# Editing a nanobody against an Fe/B12 periplasmic-binding domain-containing protein

The target was an Fe/B12 periplasmic-binding domain-containing protein from Bacteroidota.

Target sequence: MLSEIVSPNPEAPVMVIFGGSPIRRAEVLNLIKSIDADITAYGVLSQEEGLQLLQSLPLVSLVLIGGRYTEDQRFAIKQFIADKLPHTAVTEPGWAYTYNDENIKKDLTKKLAEKMIIRNINNKTK

Starting nanobody, numbered sequentially along the chain: EVQLVESGGGVVQPGGSLRLSCVASRINFRFTMLAWYRQTPGNQRDWLATISISGITHYADSVKGRFTVSRDNAKNTVYLQMNSLRPEDTALYYCRDRHRGYWGQGTLVTVSS

Predicted structure:
């Protein structure tokens, strides 16, 4: 079962959230809204659903892997991204940093900003 | 290769109705977001309606209340039900895969007395 934030701009960055529960997925989507960035975001509740969705998306800026996903599930998701979506960033609350809303919002903001910098490649980027 | 085929266009009098279909193939339709557009000669394609992956619908103000978009995942099909048609609805109607950017070939709707 999929939840969505859909930007009216078809060129808006796309992100996918692997959520652990309907309630927590909804809370993470609300954190994304609070960033005040023009984003399309899809929230899934399983590894299978999320990988099927990622196969259907030609370009994804950011994937959030929720804290309840196991190490094996996490490895499979990251391997798919490395193989098929090599420019997609990954954020892993509870695994790469302490799980709380402030840290999640901070890491989302940082990584989305990095994608904006990469998109300005015609300007003075590294 | 994704393929989108529109159908259901034709000639109809003002006030009439038509139902357009967009059949998608070679795609995981469950995770496909399709939108309807239309185009008159010399103009850009205008967005009309979108149905999200979860079935949430959005409409342009010009068609809200007259057009209804729906999806049937078992048939890999999105529909556009067009009611209370007006001469200004005469156009070539397209469906589009939002994320992959593919367009169908279009189906012609003519509304005239």
């Amino acid at each position: 079962m999929l939840s969505e934030i859909v930007s009216p701009n078809p060129e808006a960055p796309v992100m996918v959230i692997f959520g652990g529960s309907p309630i927590r997925r909804a809370e993470v989507l609300n954190l994304i809204k609070s960033i005040d960035a023009d984003i399309t975001a899809y929230g899934v509740l399983s590894q299978e659903e999320g990988l099927q969705l990622l196969q259907s998306l030609p370009l994804v800026s950011l994937v959030l892997i929720g804290g309840r996903y196991t190490e094996d599930q996490r490895f499979a998701i990251k391997q798919f991204i490395a193989d098929k979506l090599p420019h997609t960033a990954v954020t892993e609350p509870g695994w790469a940093y302490t799980y709380n809303d402030e840290n999640i919002k901070k890491d989302l903001t940082k990584k989305l900003a990095e994608k904006m910098i990469i998109r300005n490649i015609n300007n003075k980027t590294k | 290769e994704v393929q989108l085929v529109e159908s259901g266009g034709g000639v109809v009098q003002p006030g009439g109705s038509l139902r357009l279909s967009c059949v998608a193939s070679r795609i995981n339709f469950r995770f496909t977001m399709l939108a309807w557009y239309r185009q008159t000669p010399g103009n850009q394609r205008d967005w009309l309606a979108t149905i999200s992956i979860s079935g949430i619908t959005h409409y342009a103000d010009s068609v809200k209340g007259r057009f209804t978009v729906s999806r049937d995942n078992a048939k890999n099909t999105v529909y556009l039900q067009m009611n209370s048609l007006r001469p200004e609805d005469t156009a070539l109607y397209y469906c589009r895969d939002r994320h992959r950017g593919y367009w169908g070939q279009g189906t012609l709707v003519t509304v005239s007395s």

All structures and outcomes here were predicted by computation, and none was measured in an experiment.

## Trial 1: F31V

The complex bearing F31V was predicted to be far looser than with the parent sequence. In CDR1, F31 had rested against the target's L2 and helix residues Q52 and L53, while its backbone hydrogen-bonded to S56. The valine variant could not be placed reliably on the target, perhaps because its short side chain could not cover that patch.

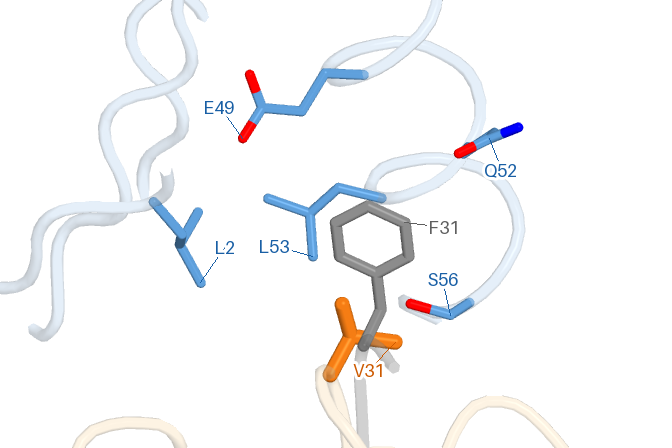
Binder edit F31V near target L2, Q52, L53 and S56, with the old side chain gray, the new one orange and target residues blue. Only one of the repeated predictions is pictured each time, with dashes for its possible hydrogen bonds; the discussion ignores those that don't recur across predictions.

## Trial 2: R98Q

The modelled interaction of the R98Q variant gained strength over the parent sequence. In CDR3, R98 had hydrogen-bonded to the backbone of target S7 and N9 and leaned on P10. Glutamine kept the P10 contact and bonded instead to the P10 backbone and to E11.

Binder W47 and I56 also gained contacts with target P10 and V6, respectively, while binder R100 lost its bond to the target's S56 backbone. The shorter amide may have let this target loop settle more snugly. R98Q was carried forward.

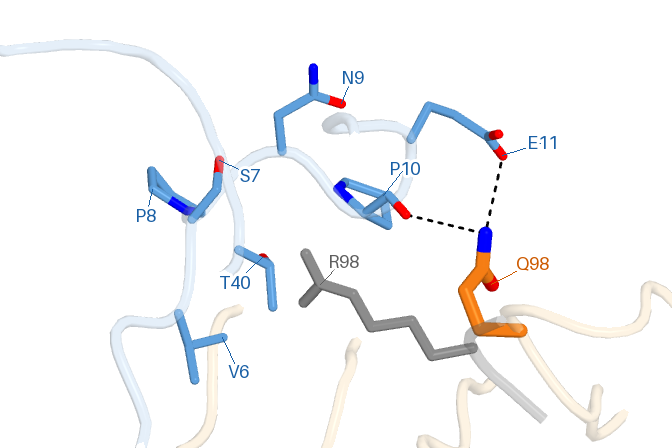
Binder edit R98Q beside target S7, N9, P10 and E11.

## Trial 3: R30E

R30E in the binder was predicted to give much poorer binding than the parent sequence. R30, in CDR1, had only grazed target Q52, yet the variant had no dependable binding pose. That faint contact did not explain the loss, though a new negative charge near the target's E49 may have been unfavorable.

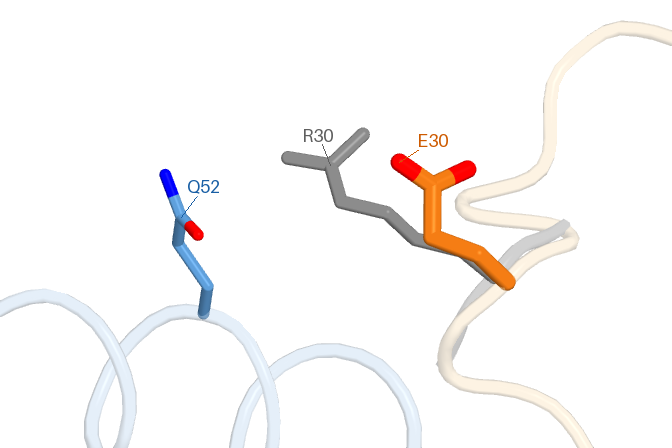
Binder edit R30E, overlaid on the earlier pose, near target Q52.

## Trial 4: S54V

With S54V, the computed complex was much looser than with the parent sequence. S54, in CDR2, had hydrogen-bonded through both its backbone and side chain to E4 on a target strand. No convincing arrangement emerged for the variant. A branched, nonpolar side chain probably suited this polar spot poorly.

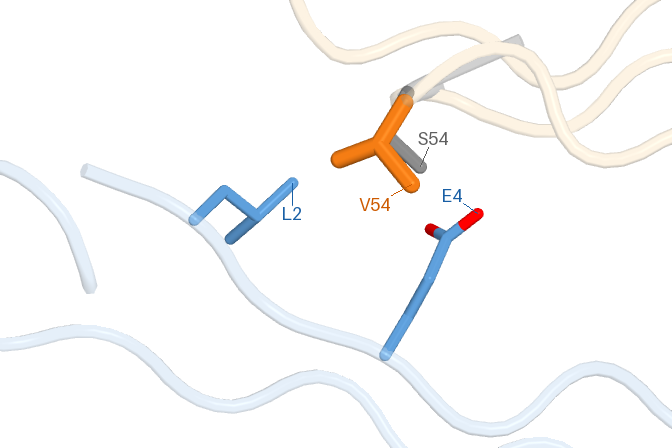
Binder edit S54V beside target L2 and E4.

## Trial 5: S52D

The S52D variant lost a great deal of predicted strength against the parent sequence. S52, also in CDR2, had hydrogen-bonded to target E4 and touched V6. With aspartate, the binder's placement became uncertain, plausibly because a carboxylate now faced the like charge of E4.

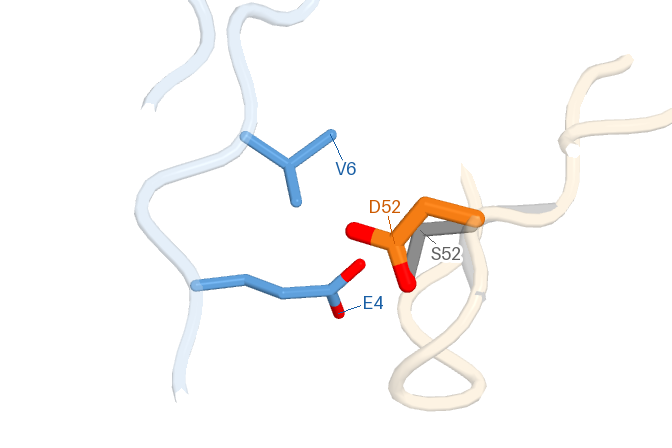
Binder edit S52D, overlaid on the earlier pose, near target E4 and V6.

## Trial 6: S54R

S54R made for a better predicted binder than the parent sequence. Arginine gave up serine's side-chain bond to target E4 but kept the backbone bond. It also lay along target M1, L2 and E4 and hydrogen-bonded to the L2 backbone.

The serine hydroxyl was therefore dispensable. Unlike valine, arginine offered a long, flexible chain with a polar tip, which apparently suited the target's N-terminus. S54R joined the parent sequence.

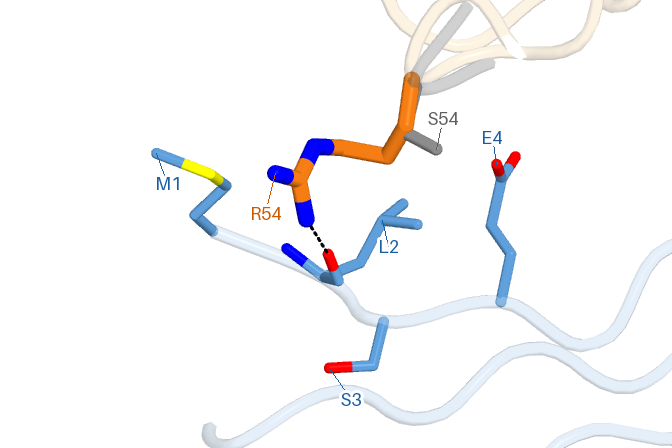
Binder edit S54R alongside target M1, L2 and E4.

## Trial 7: H99Y

The complex bearing H99Y was expected to be about as tight as with the parent sequence. H99, in CDR3, had hydrogen-bonded to target Y42 and nestled against Y42 and L57. Tyrosine did the same and also reached V14.

Binder T50 gained a contact with target P10, but binder Q98 lost its bond to the P10 backbone. These changes may have cancelled out, and H99 was retained.

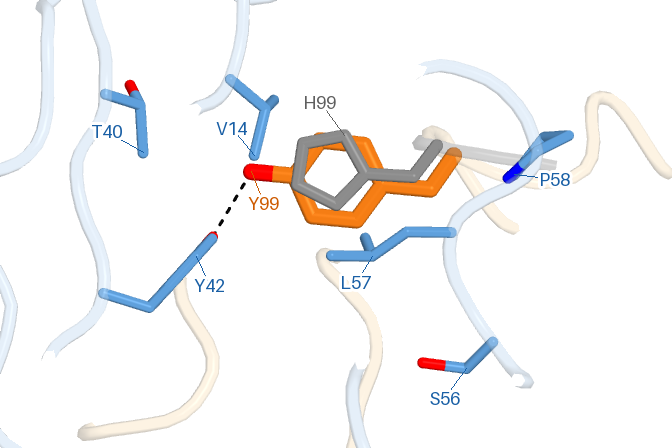
Binder edit H99Y near target V14, Y42 and L57.

## Trial 8: H58F

The computed interaction of the H58F variant was far weaker than that of the parent sequence. Both rings at this CDR2 position touched target V6 and P8. Elsewhere, however, binder W47, I53 and I56 lost contact with target P10, L2 and V6, respectively, although binder R100 regained its bond to the target's S56 backbone. The slightly larger, nonpolar ring may have shifted how the binder sat.

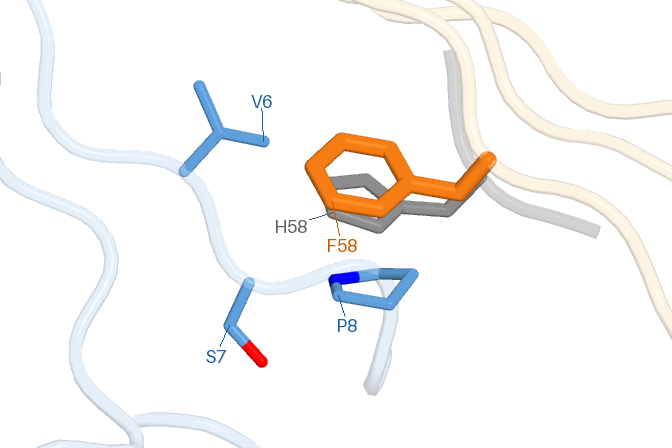
Binder edit H58F beside target V6 and P8.

## Trial 9: H58V

H58V was predicted to make a far poorer binder than the parent sequence. Valine still touched target P8 but no longer reached V6. Binder S52, H99 and R100 also lost their packing against target V6, Y42 and S56, respectively. Since both nonpolar replacements fared badly, histidine's shape or polarity probably mattered.

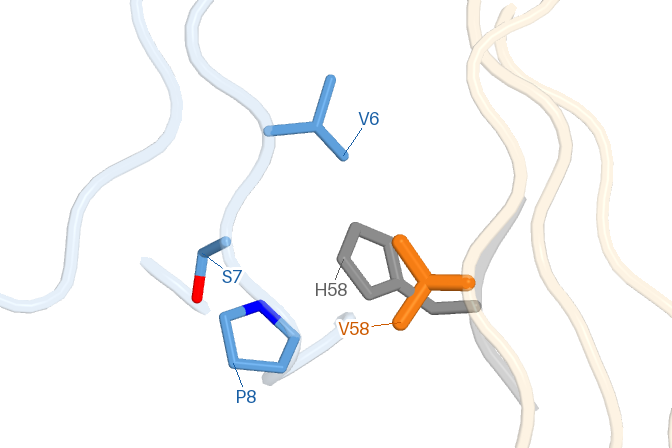
Binder edit H58V beside target V6 and P8.

## Trial 10: R96A

The modelled complex with R96A was much looser than with the parent sequence. R96, in CDR3, had formed a salt bridge with target E11, which alanine could not make. The variant had no trustworthy pose, suggesting that this charge pair helped anchor the binder.

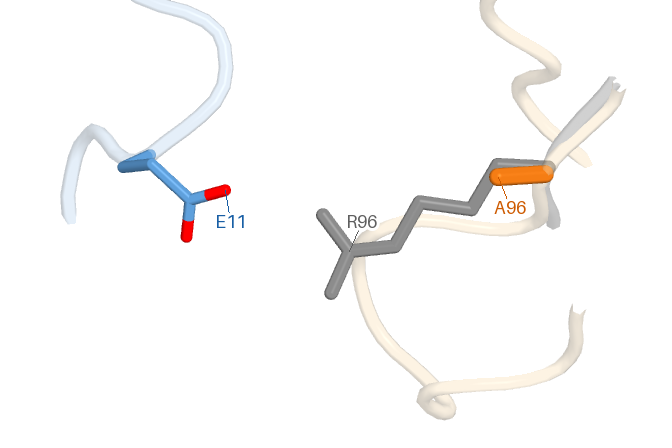
Binder edit R96A, overlaid on the earlier pose, near target E11.

## Trial 11: Q98R

Restoring arginine with Q98R cost much of the parent sequence's predicted strength. Glutamine's bonds to target E11 and the P10 backbone gave way to bonds with T40 and the backbone of S7 and N9, while the packing against P10 remained.

Binder M33 gained contact with target V6, and binder R100 bonded to the target's S56 backbone. However, binder F31 lost its hold on target L2, E49 and S56. Arginine's own bonds seemingly came at the expense of the wider fit.

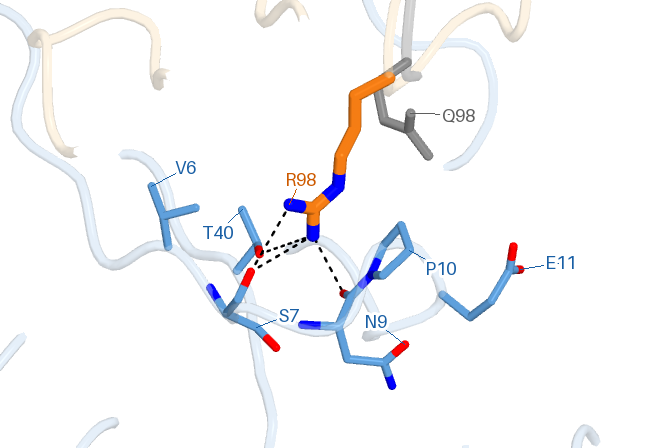
Binder edit Q98R among target S7, N9, P10, E11 and T40.

## Trial 12: M33L

M33L gave a poorer predicted binder than the parent sequence. M33, in CDR1, had brushed target V6 and Y42, whereas leucine brushed only Y42. Binder R30 gained a hydrogen bond to target Q52. These small changes did not clearly account for the decline, though unbranched methionine may have fitted the space more easily.

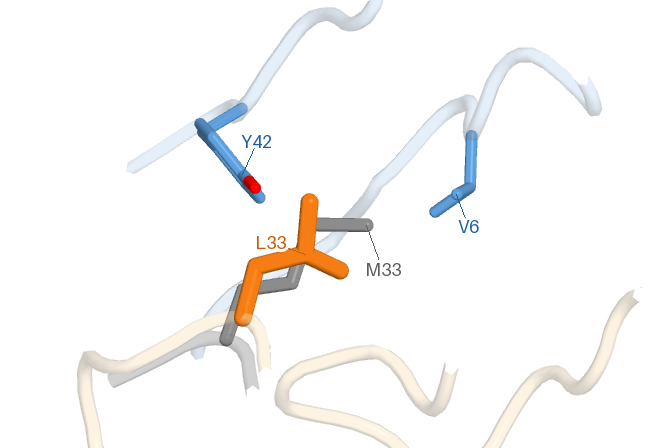
Binder edit M33L near target V6 and Y42.

## Trial 13: S52L

The complex bearing S52L was computed to be far looser than with the parent sequence. Leucine could not replace serine's hydrogen bond to target E4 and added bulk beside V6, and the binding pose was left unresolved. Together with S52D, this suggested a need for a small hydrogen-bond donor.

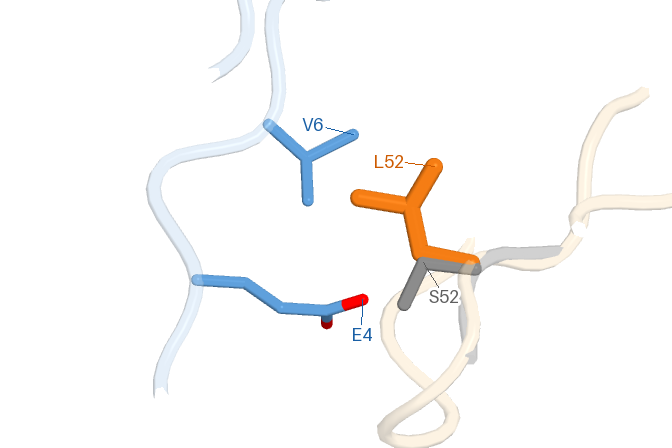
Binder edit S52L, overlaid on the earlier pose, near target E4 and V6.

## Trial 14: I53M

The I53M variant gained predicted strength over the parent sequence. I53, in CDR2, had sat against target L2 and Y42, with a backbone hydrogen bond to E4. Methionine preserved all of this and extended to L53 on the target's helix. Its longer, flexible side chain probably filled this hydrophobic patch more completely. I53M was carried forward.

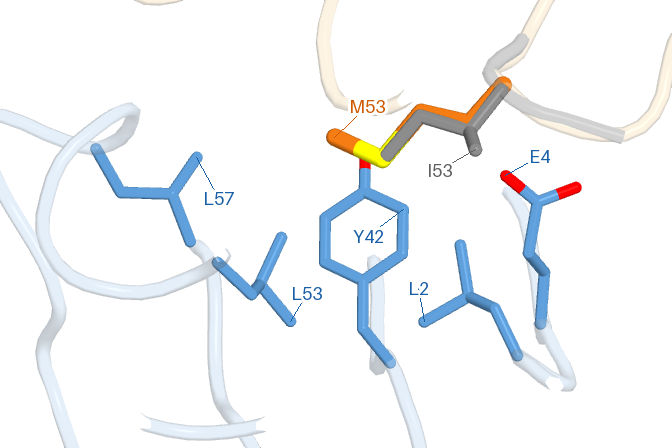
Binder edit I53M among target L2, E4, Y42 and L53.

## Trial 15: Q98L

Q98L was expected to make a much poorer binder than the parent sequence. Leucine still rested on target P10 but lost glutamine's hydrogen bonds to the P10 backbone and E11. Given the arginine result, the position appeared to need both moderate length and a polar end.

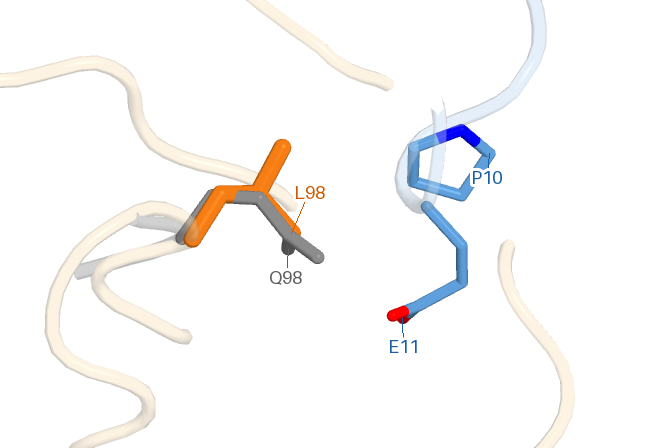
Binder edit Q98L beside target P10 and E11.

## Trial 16: R100Q

The predicted complex with R100Q was far looser than with the parent sequence. R100, in CDR3, had lain across target S56 and P58, at the end of the helix. The glutamine variant could not be positioned with any certainty. Arginine had no hydrogen bond here in the parent sequence, so its reach or overall charge may have been what counted.

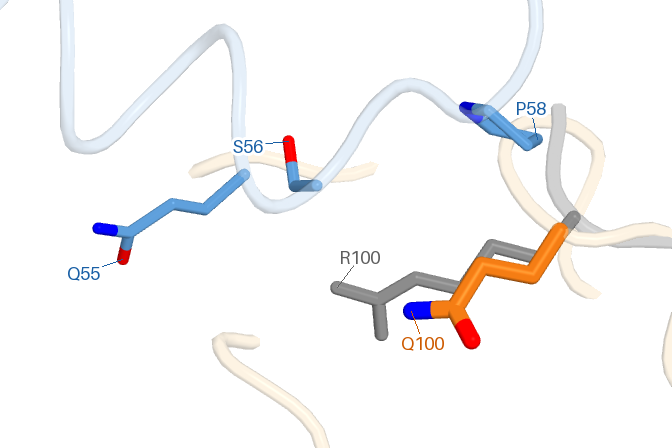
Binder edit R100Q, overlaid on the earlier pose, near target S56 and P58.

## Trial 17: F31S

The F31S variant's modelled interaction was much weaker than that of the parent sequence. F31 had by now covered target E49, Q52 and L53, with its backbone bonded to S56. Like valine, serine yielded no reliable pose, again pointing to a need for a broad side chain against the helix.

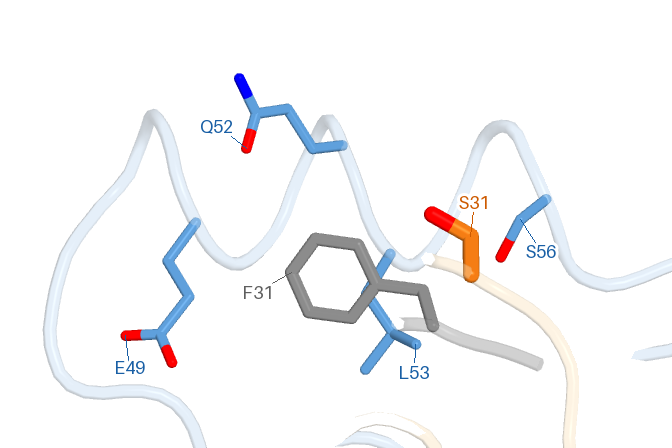
Binder edit F31S near target E49, Q52, L53 and S56.

## Trial 18: R30Y

R30Y left predicted binding on par with the parent sequence. Arginine had skimmed target M1 and Q52, and tyrosine made similarly faint contact with M1, L2 and E49. A positive charge thus seemed unnecessary, and the trouble with R30E more likely came from adding an acid. R30 was retained.

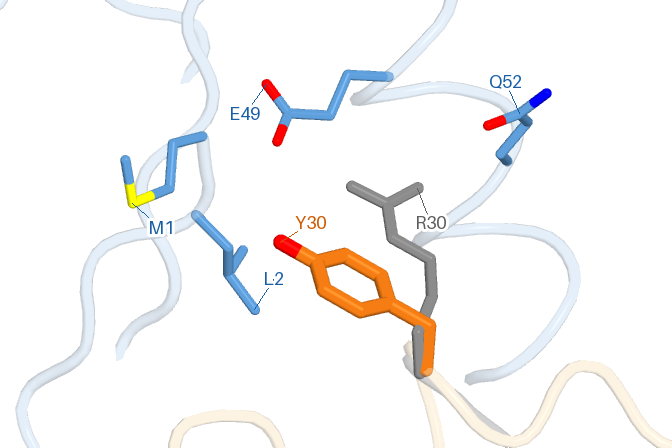
Binder edit R30Y near target M1, L2, E49 and Q52.

## Trial 19: F31Y

The complex bearing F31Y was predicted to be about as tight as with the parent sequence. Tyrosine lost the contact with target E49 but kept those with Q52 and L53, along with the backbone bond to S56. The aromatic ring apparently supplied what valine and serine lacked. The hydroxyl brought no evident benefit, and F31 stayed.

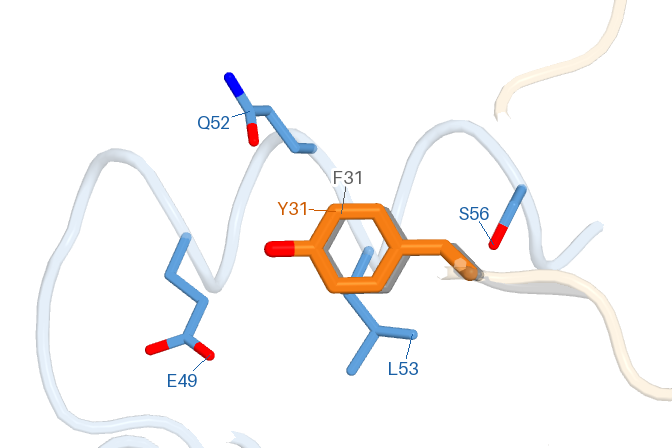
Binder edit F31Y against target E49, Q52, L53 and S56.

## The overall best design

The best design combined R98Q, S54R and I53M. It was predicted to bind far better than the starting nanobody, with a confidently modelled interface.

Final sequence: EVQLVESGGGVVQPGGSLRLSCVASRINFRFTMLAWYRQTPGNQRDWLATISMRGITHYADSVKGRFTVSRDNAKNTVYLQMNSLRPEDTALYYCRDQHRGYWGQGTLVTVSS

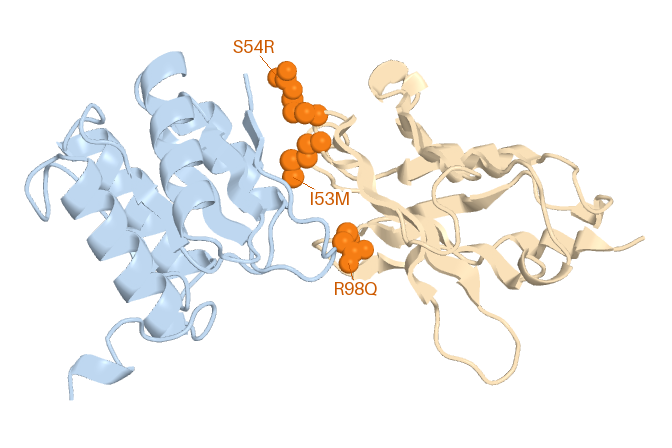
The whole final complex, with the target pale blue, the binder pale orange and the side chains that differ from the start as orange spheres.

## What this target wants from a binder

Against the target's helix, the predictions favored an aromatic ring at binder position 31 and arginine at 100. At the target's N-terminus, they favored a small donor at binder 52 for E4, a long hydrophobic side chain at 53 spanning L2, Y42 and L53, and arginine at 54 reaching the L2 backbone.

Along the target loop from V6 to E11, the preferred binder residues were H58, R96 for its salt bridge and Q98 for its hydrogen bonds, with W47 and I56 adding packing. Binder position 99 accepted either histidine or tyrosine, both polar rings able to bond to target Y42.

In the binder, the predictions argued against acids at 30 or 52, small residues at 31, leucine at 33 or 52, valine at 54 and nonpolar replacements at 58. They also disfavored removing R96 or R100, or replacing Q98 with arginine or leucine.